# Side-chain swaps in a minibinder modelled against septicolysin

The starting design was a 74-residue helical minibinder directed at the bacterial protein septicolysin. All structures and binding outcomes described here were computed, and none was tested experimentally.

Target sequence: MKLAEALLLRADLNKKLASLRERINRNAIVQEGETPKEKVEDLLAEATSALEEQQKLVRTINTANESTRLADGRLLADVLALRDTLIARHSLLTATIAATHKDVDRYSQREIKWIAQIDVANLQKQADDLSRKIREVNVTVQAANWQIEI

Starting binder sequence: MRFRDLSPAEQEEAIAFNLRLAAIPAEERRRSGGVSRLLARDAPDLYRRLRARLADLSPEEFEEALEAFFLPPQ

The binder's first helix lay along a helical stretch of the target, with I15 and N18 against target W146, L19 against target Q142 and A143, and A22 against target N138, V139 and Q142. Just beyond the helix, binder P25 met target R135. Both terminal loops also took part: binder F3 rested on target E5, L8 and W146, while the tail, P72 to Q74, lay beside target L7, L8 and R10 and reached N65, L80 and N145.

Each design was made from, and compared with, the best one up to that point, called the parent.

## 1. Q74N

Q74, the binder's last residue, hydrogen-bonded to target N65 and N145, leaned on L80 and bonded to R10 through the backbone. The predicted verdict on Q74N was neutral, and the parent was retained. Asparagine kept the bonds to target N65 and N145 and the L80 contact, touched L7, and traded the backbone bond to R10 for one to R83. The shorter amide apparently served the same polar partners.

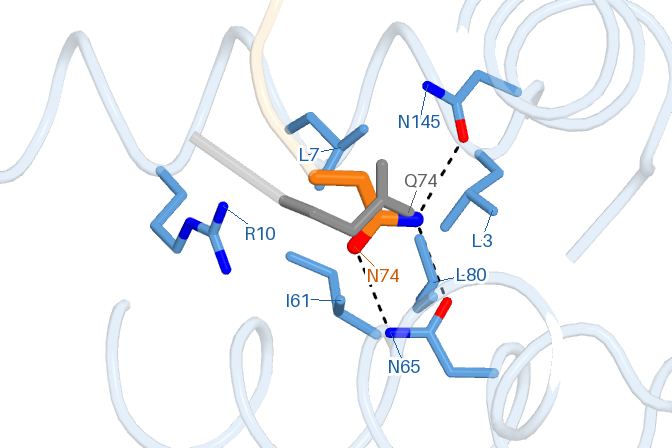
Q74N near target R10, N65, L80 and N145, with the old side chain in gray, the new one in orange and target residues in blue. Each close-up shows one of several predicted models, with close polar atoms joined by dashes; the text counts only contacts that most of the models share.

## 2. F3L/L19Y

Binder F3 lay against target E5, L8 and W146, and L19, in the first helix, against target Q142 and A143. Carrying F3L/L19Y, the design was expected to be a weaker binder than the parent. It could not be placed reliably on the target, so its contacts were unknown. Losing a ring at position 3 or crowding one in at 19 could each have been responsible.

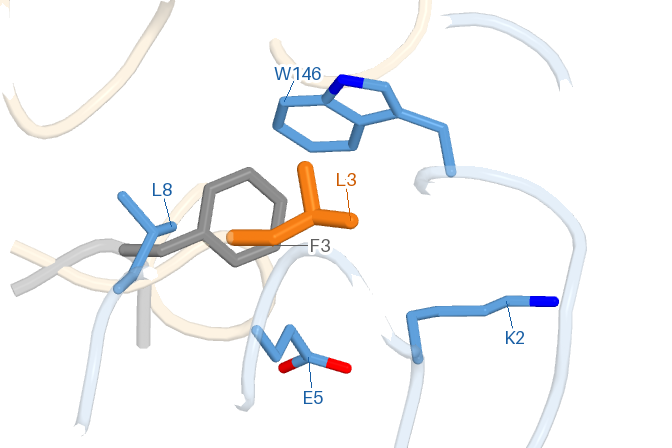
The F3L swap beside target E5, L8 and W146.

## 3. M1F/F69Y

Binder M1 only grazed target D12, and F69, in the fifth helix, only grazed target L8. Modelling of M1F/F69Y indicated impaired binding. No dependable bound structure emerged, and such faint original contacts did not explain the loss.

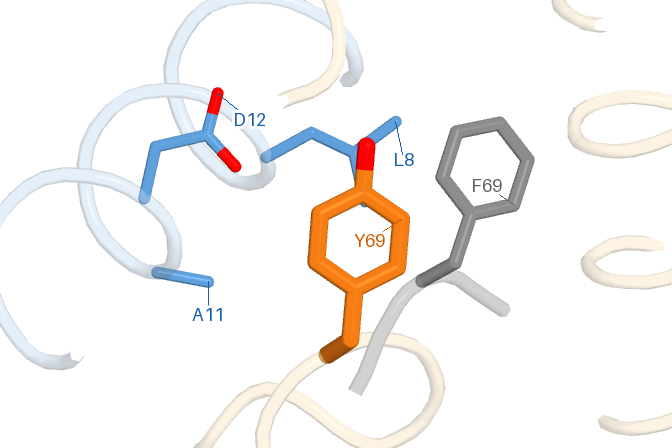
The F69Y swap with target L8, A11 and D12.

## 4. F3M

This swap changed only the loop phenylalanine resting on target E5, L8 and W146. Bearing F3M, the binder was predicted to bind less strongly, and its placement became uncertain. Methionine is hydrophobic but flexible, and probably could not replace the broad, rigid face of a ring.

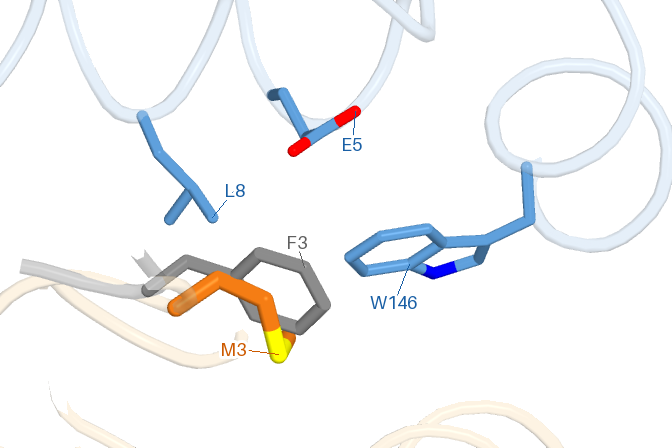
F3M alongside target E5, L8 and W146.

## 5. F3I

The same phenylalanine was next exchanged for a branched side chain. For predicted binding, F3I was harmful. Again no trustworthy complex was obtained. Leucine, methionine and isoleucine had now all appeared here in poorer designs, the last two as lone swaps, suggesting that the patch around target L8 and W146 needed the ring's size or shape as well as its hydrophobicity.

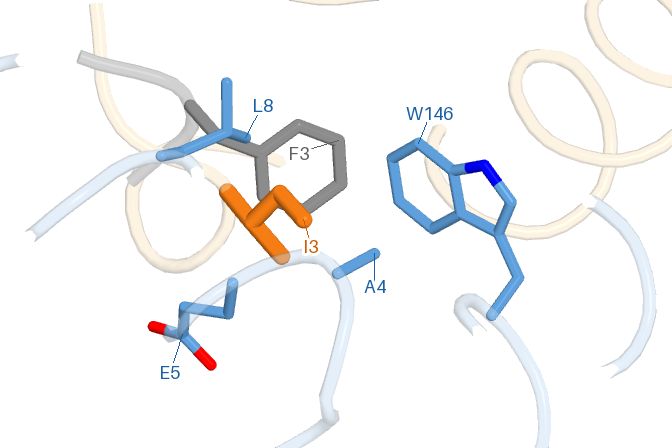
F3I with target A4, E5, L8 and W146.

## 6. A68F/Q74F

Binder A68, in the fifth helix, brushed target L8 and A11, while Q74 supplied the hydrogen bonds to target N65 and N145. The computed verdict on A68F/Q74F was unfavorable, with no well-defined binding arrangement. Phenylalanine cannot make the amide's hydrogen bonds, which was one plausible cause, although the added bulk at 68 could also have interfered.

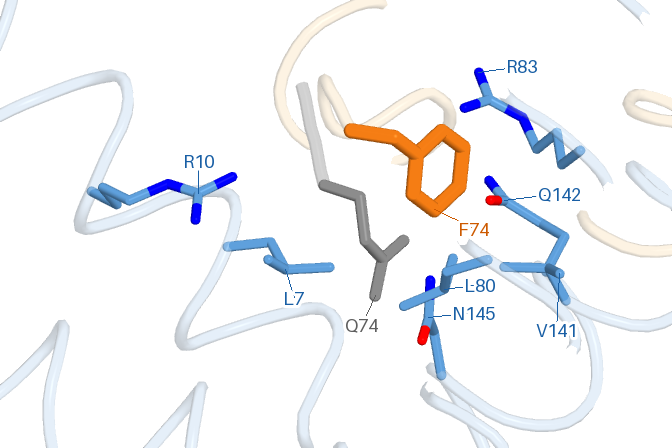
The Q74F swap among target L7, R10, L80, R83 and N145.

## 7. P72I

P72, in the binder's tail, sat on target L7 and L8. With P72I, the model indicated a stronger binder, and this design became the parent. Isoleucine kept those leucine contacts, reached target W146 and gained a backbone hydrogen bond to target Q142. Binder Q74 also settled against target L7. The larger side chain probably covered the hydrophobic patch more fully, and replacing proline provided a backbone NH and more freedom for the tail.

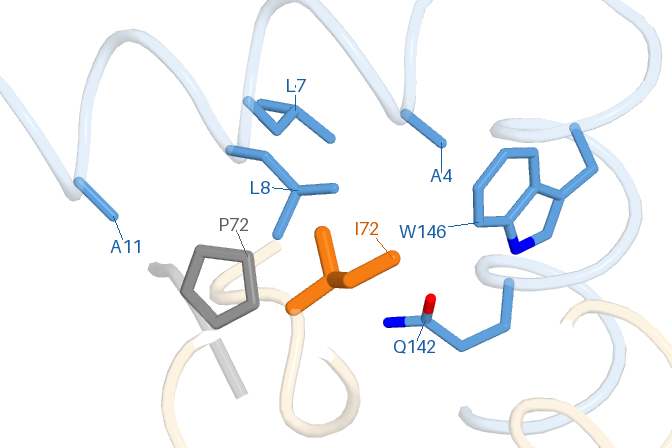
P72I near target L7, L8, Q142 and W146.

## 8. A22V/A23S

At the end of the binder's first helix, A22 fitted against target N138, V139 and Q142, and A23 lightly touched target R135 and V139. The prediction for A22V/A23S was impaired binding. Valine retained target V139 and Q142 but lost N138, while serine stayed as peripheral as alanine had been. A branched residue may have seated the helix less well, but the swaps were not tested separately.

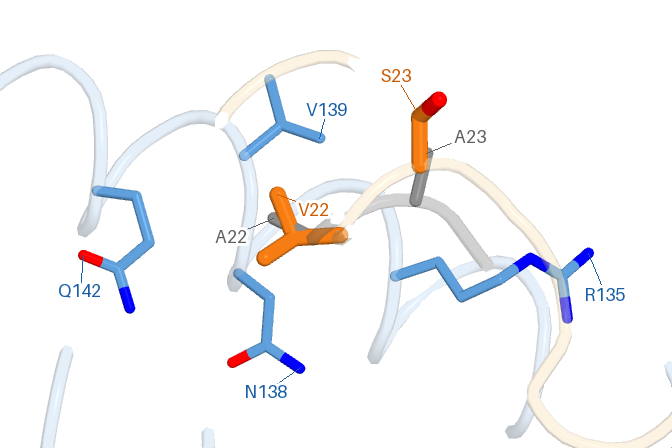
A22V/A23S facing target R135, N138, V139 and Q142.

## 9. A23I

Binder A23, with its marginal contact to target R135 and V139, was now changed alone. Bearing A23I, the binder was expected to bind much less strongly. The model could not settle on a position for it. Although alanine contributed little contact, there may have been no room for a bulky residue at this end of the helix.

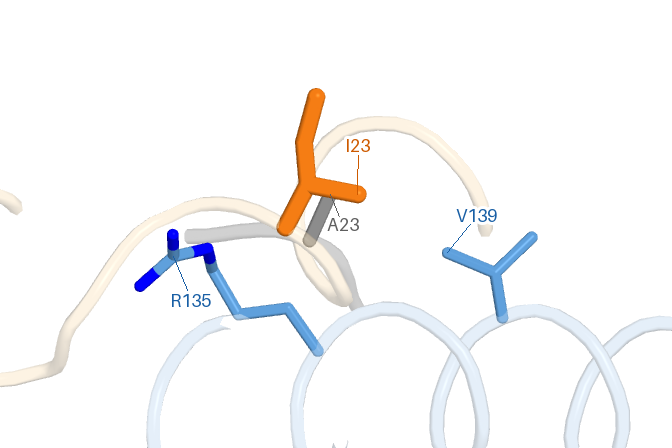
A23I next to target R135 and V139.

## 10. A23K/Q74R

Binder A23 skimmed target R135 and V139. Q74 in this parent rested on target L7 and L80, hydrogen-bonded to N65 and N145, and made a backbone bond to Q142. In the computed comparison, A23K/Q74R was very harmful to binding and left no credible bound structure. Both swaps put long, positive side chains near target arginines, R135 for position 23 and R10 and R83 for position 74, so crowding or repulsion could have contributed at either site.

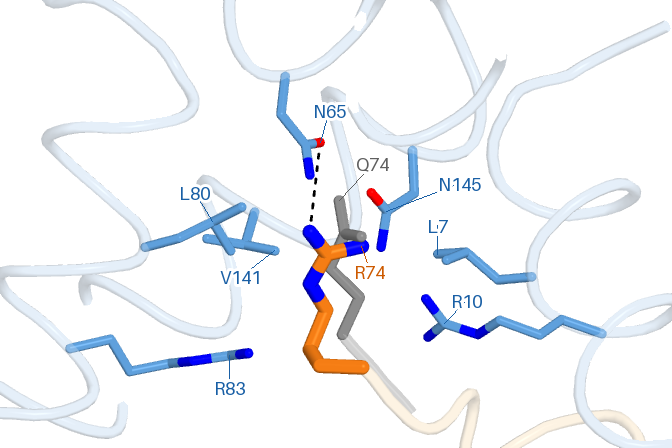
The Q74R swap with target R10, N65, L80, R83 and N145.

## 11. I24L/I72P

Binder I24, in the loop after the first helix, had no consistent target contact, whereas I72 touched target L7, L8 and W146 and bonded to Q142 through the backbone. The modelled verdict on I24L/I72P was unfavorable. Leucine merely grazed target R135, and the restored proline kept L7 and L8 but gave up W146 and the backbone bond. Since this undid the gain of design 7, the proline was the likelier cause.

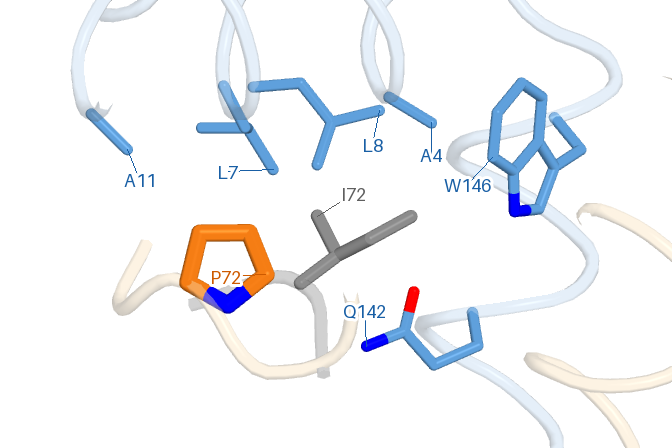
The I72P swap near target L7, L8, Q142 and W146.

## 12. N18Y/P73Q

Binder N18 both lay against and hydrogen-bonded to target W146, and P73 made a backbone bond to target R10. Carrying N18Y/P73Q, the design was predicted to bind about as well as the parent, which was kept. Tyrosine spread over target L8, Q142 and W146 without the hydrogen bond, and binder I72 lost its backbone bond to target Q142. Wider packing may have offset these losses. Glutamine preserved the link to target R10, as expected for a main-chain interaction.

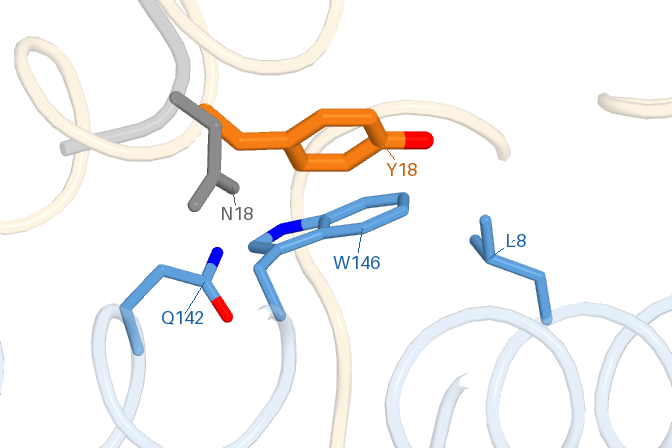
The N18Y swap beside target L8, Q142 and W146.

## 13. I15V/Q74R

I15, in the binder's first helix, pressed on target W146, while Q74 bridged target N65 and N145. Modelling of I15V/Q74R pointed to impaired binding. Valine still reached target W146. Arginine kept target N65 and L80 and made a backbone bond to R10, but lost L7, N145 and the backbone bond to Q142. A poorer match at 74 was a plausible cause, though the smaller valine may have shared responsibility.

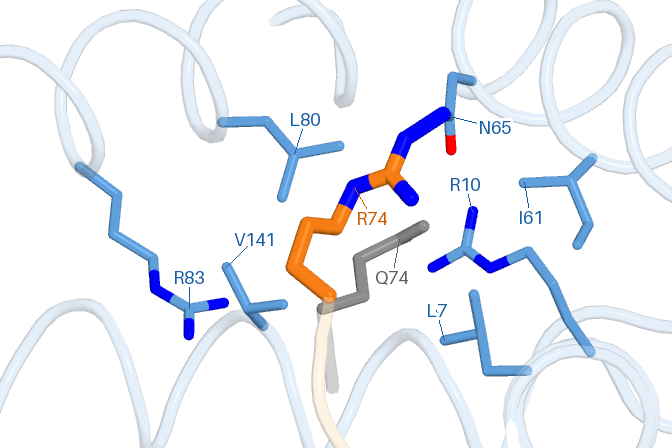
The Q74R swap among target L7, R10, N65, L80 and R83.

## 14. R4N

R4, in the binder's N-terminal loop, had no persistent contact with the target. Bearing R4N, the binder was computed to bind less strongly. Asparagine only brushed target E5, so direct contacts did not account for the result. Removing a positive charge near that glutamate may have weakened an electrostatic attraction.

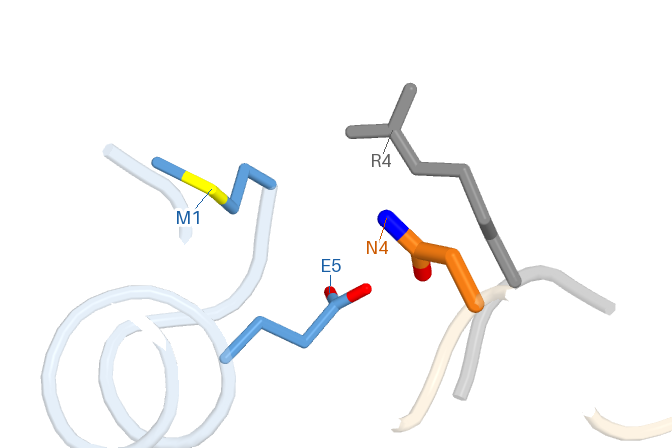
R4N close to target M1 and E5.

## 15. N18S/L19I

Within the binder's first helix, N18 hydrogen-bonded to target W146 and L19 lay on target Q142 and A143. For predicted binding, N18S/L19I was strongly beneficial, and this design became the parent. Serine kept its hold on target W146 and added a hydrogen bond to Q142, while isoleucine retained the leucine's partners. Elsewhere, binder F69 came to rest on target L8, and I72 packed against target A4 and Q142, though it lost its backbone bond to Q142. The shorter polar residue may have let helix and tail sit closer to the target, but neither swap could be credited alone.

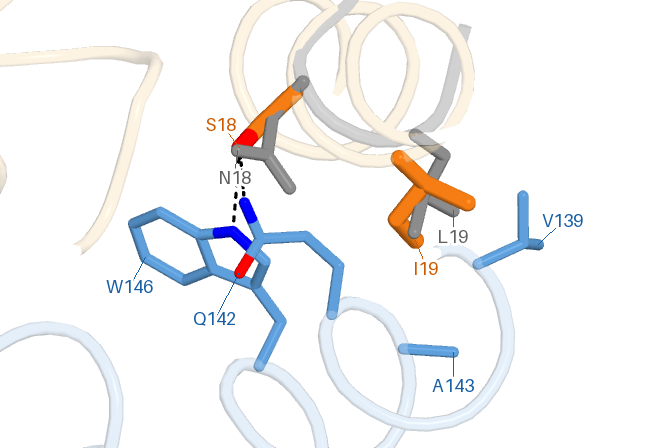
N18S/L19I against target V139, Q142, A143 and W146.

## 16. S7T/A23G

Binder S7, a loop residue, made no lasting target contact, and A23 sat at the edge of target R135 and V139. Carrying S7T/A23G, the design was expected to be a stronger binder than the parent, and both swaps were kept. Threonine stayed clear of the target and glycine remained marginal, so the contacts did not explain the gain. Relief of crowding at 23 would fit the losses seen with larger residues there, although a contribution from S7T could not be excluded.

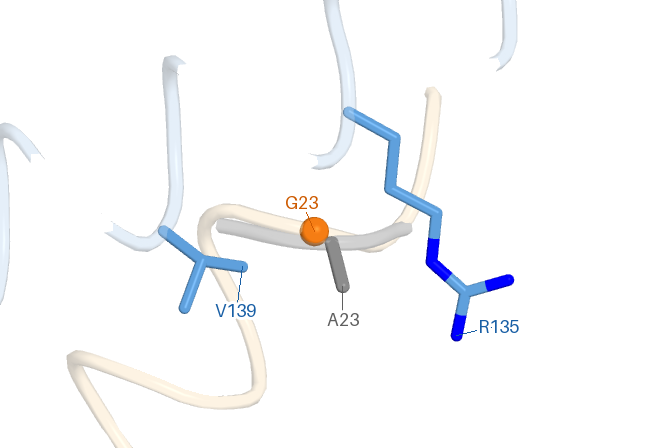
The A23G swap next to target R135 and V139.

## The final design and what the predictions favored

The best design overall was design 16, carrying S7T/N18S/L19I/A23G/P72I. It was predicted to bind far better than the starting design, and its interface was modelled with confidence.

Final binder sequence: MRFRDLTPAEQEEAIAFSIRLAGIPAEERRRSGGVSRLLARDAPDLYRRLRARLADLSPEEFEEALEAFFLIPQ

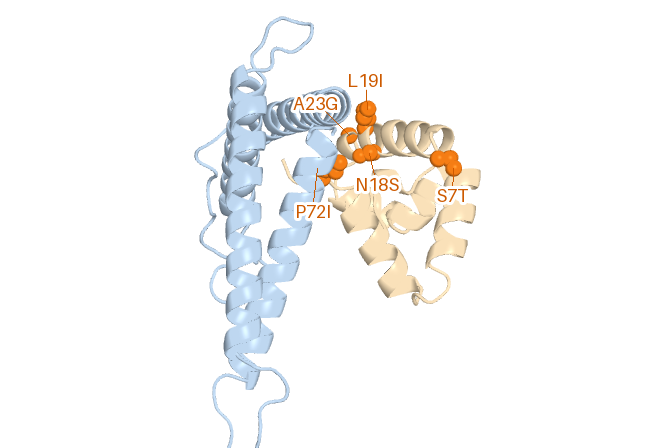
The whole final complex, with the target in pale blue, the binder in pale orange and side chains differing from the start as orange spheres.

The predictions favored hydrophobic cover for the patch formed by target L7, L8 and W146, supplied by phenylalanine at binder position 3 and isoleucines at 15 and 72. Along the first helix, the best combination had a small hydrogen-bonding serine at 18 for target Q142 and W146, isoleucine at 19 against Q142 and A143, alanine at 22 and glycine at 23. At binder position 74, an amide, either glutamine or asparagine, suited target N65 and N145, while position 73 held target R10 through the backbone. Arginine was preferred to asparagine at binder position 4 and formed a salt bridge with target E5 in the final model.

The clearest things to avoid in the binder, according to the models, were a non-aromatic residue at 3, bulk at 23, proline at 72 and loss of R4. Phenylalanine and arginine at 74 also appeared only in poorer designs, although always alongside another swap.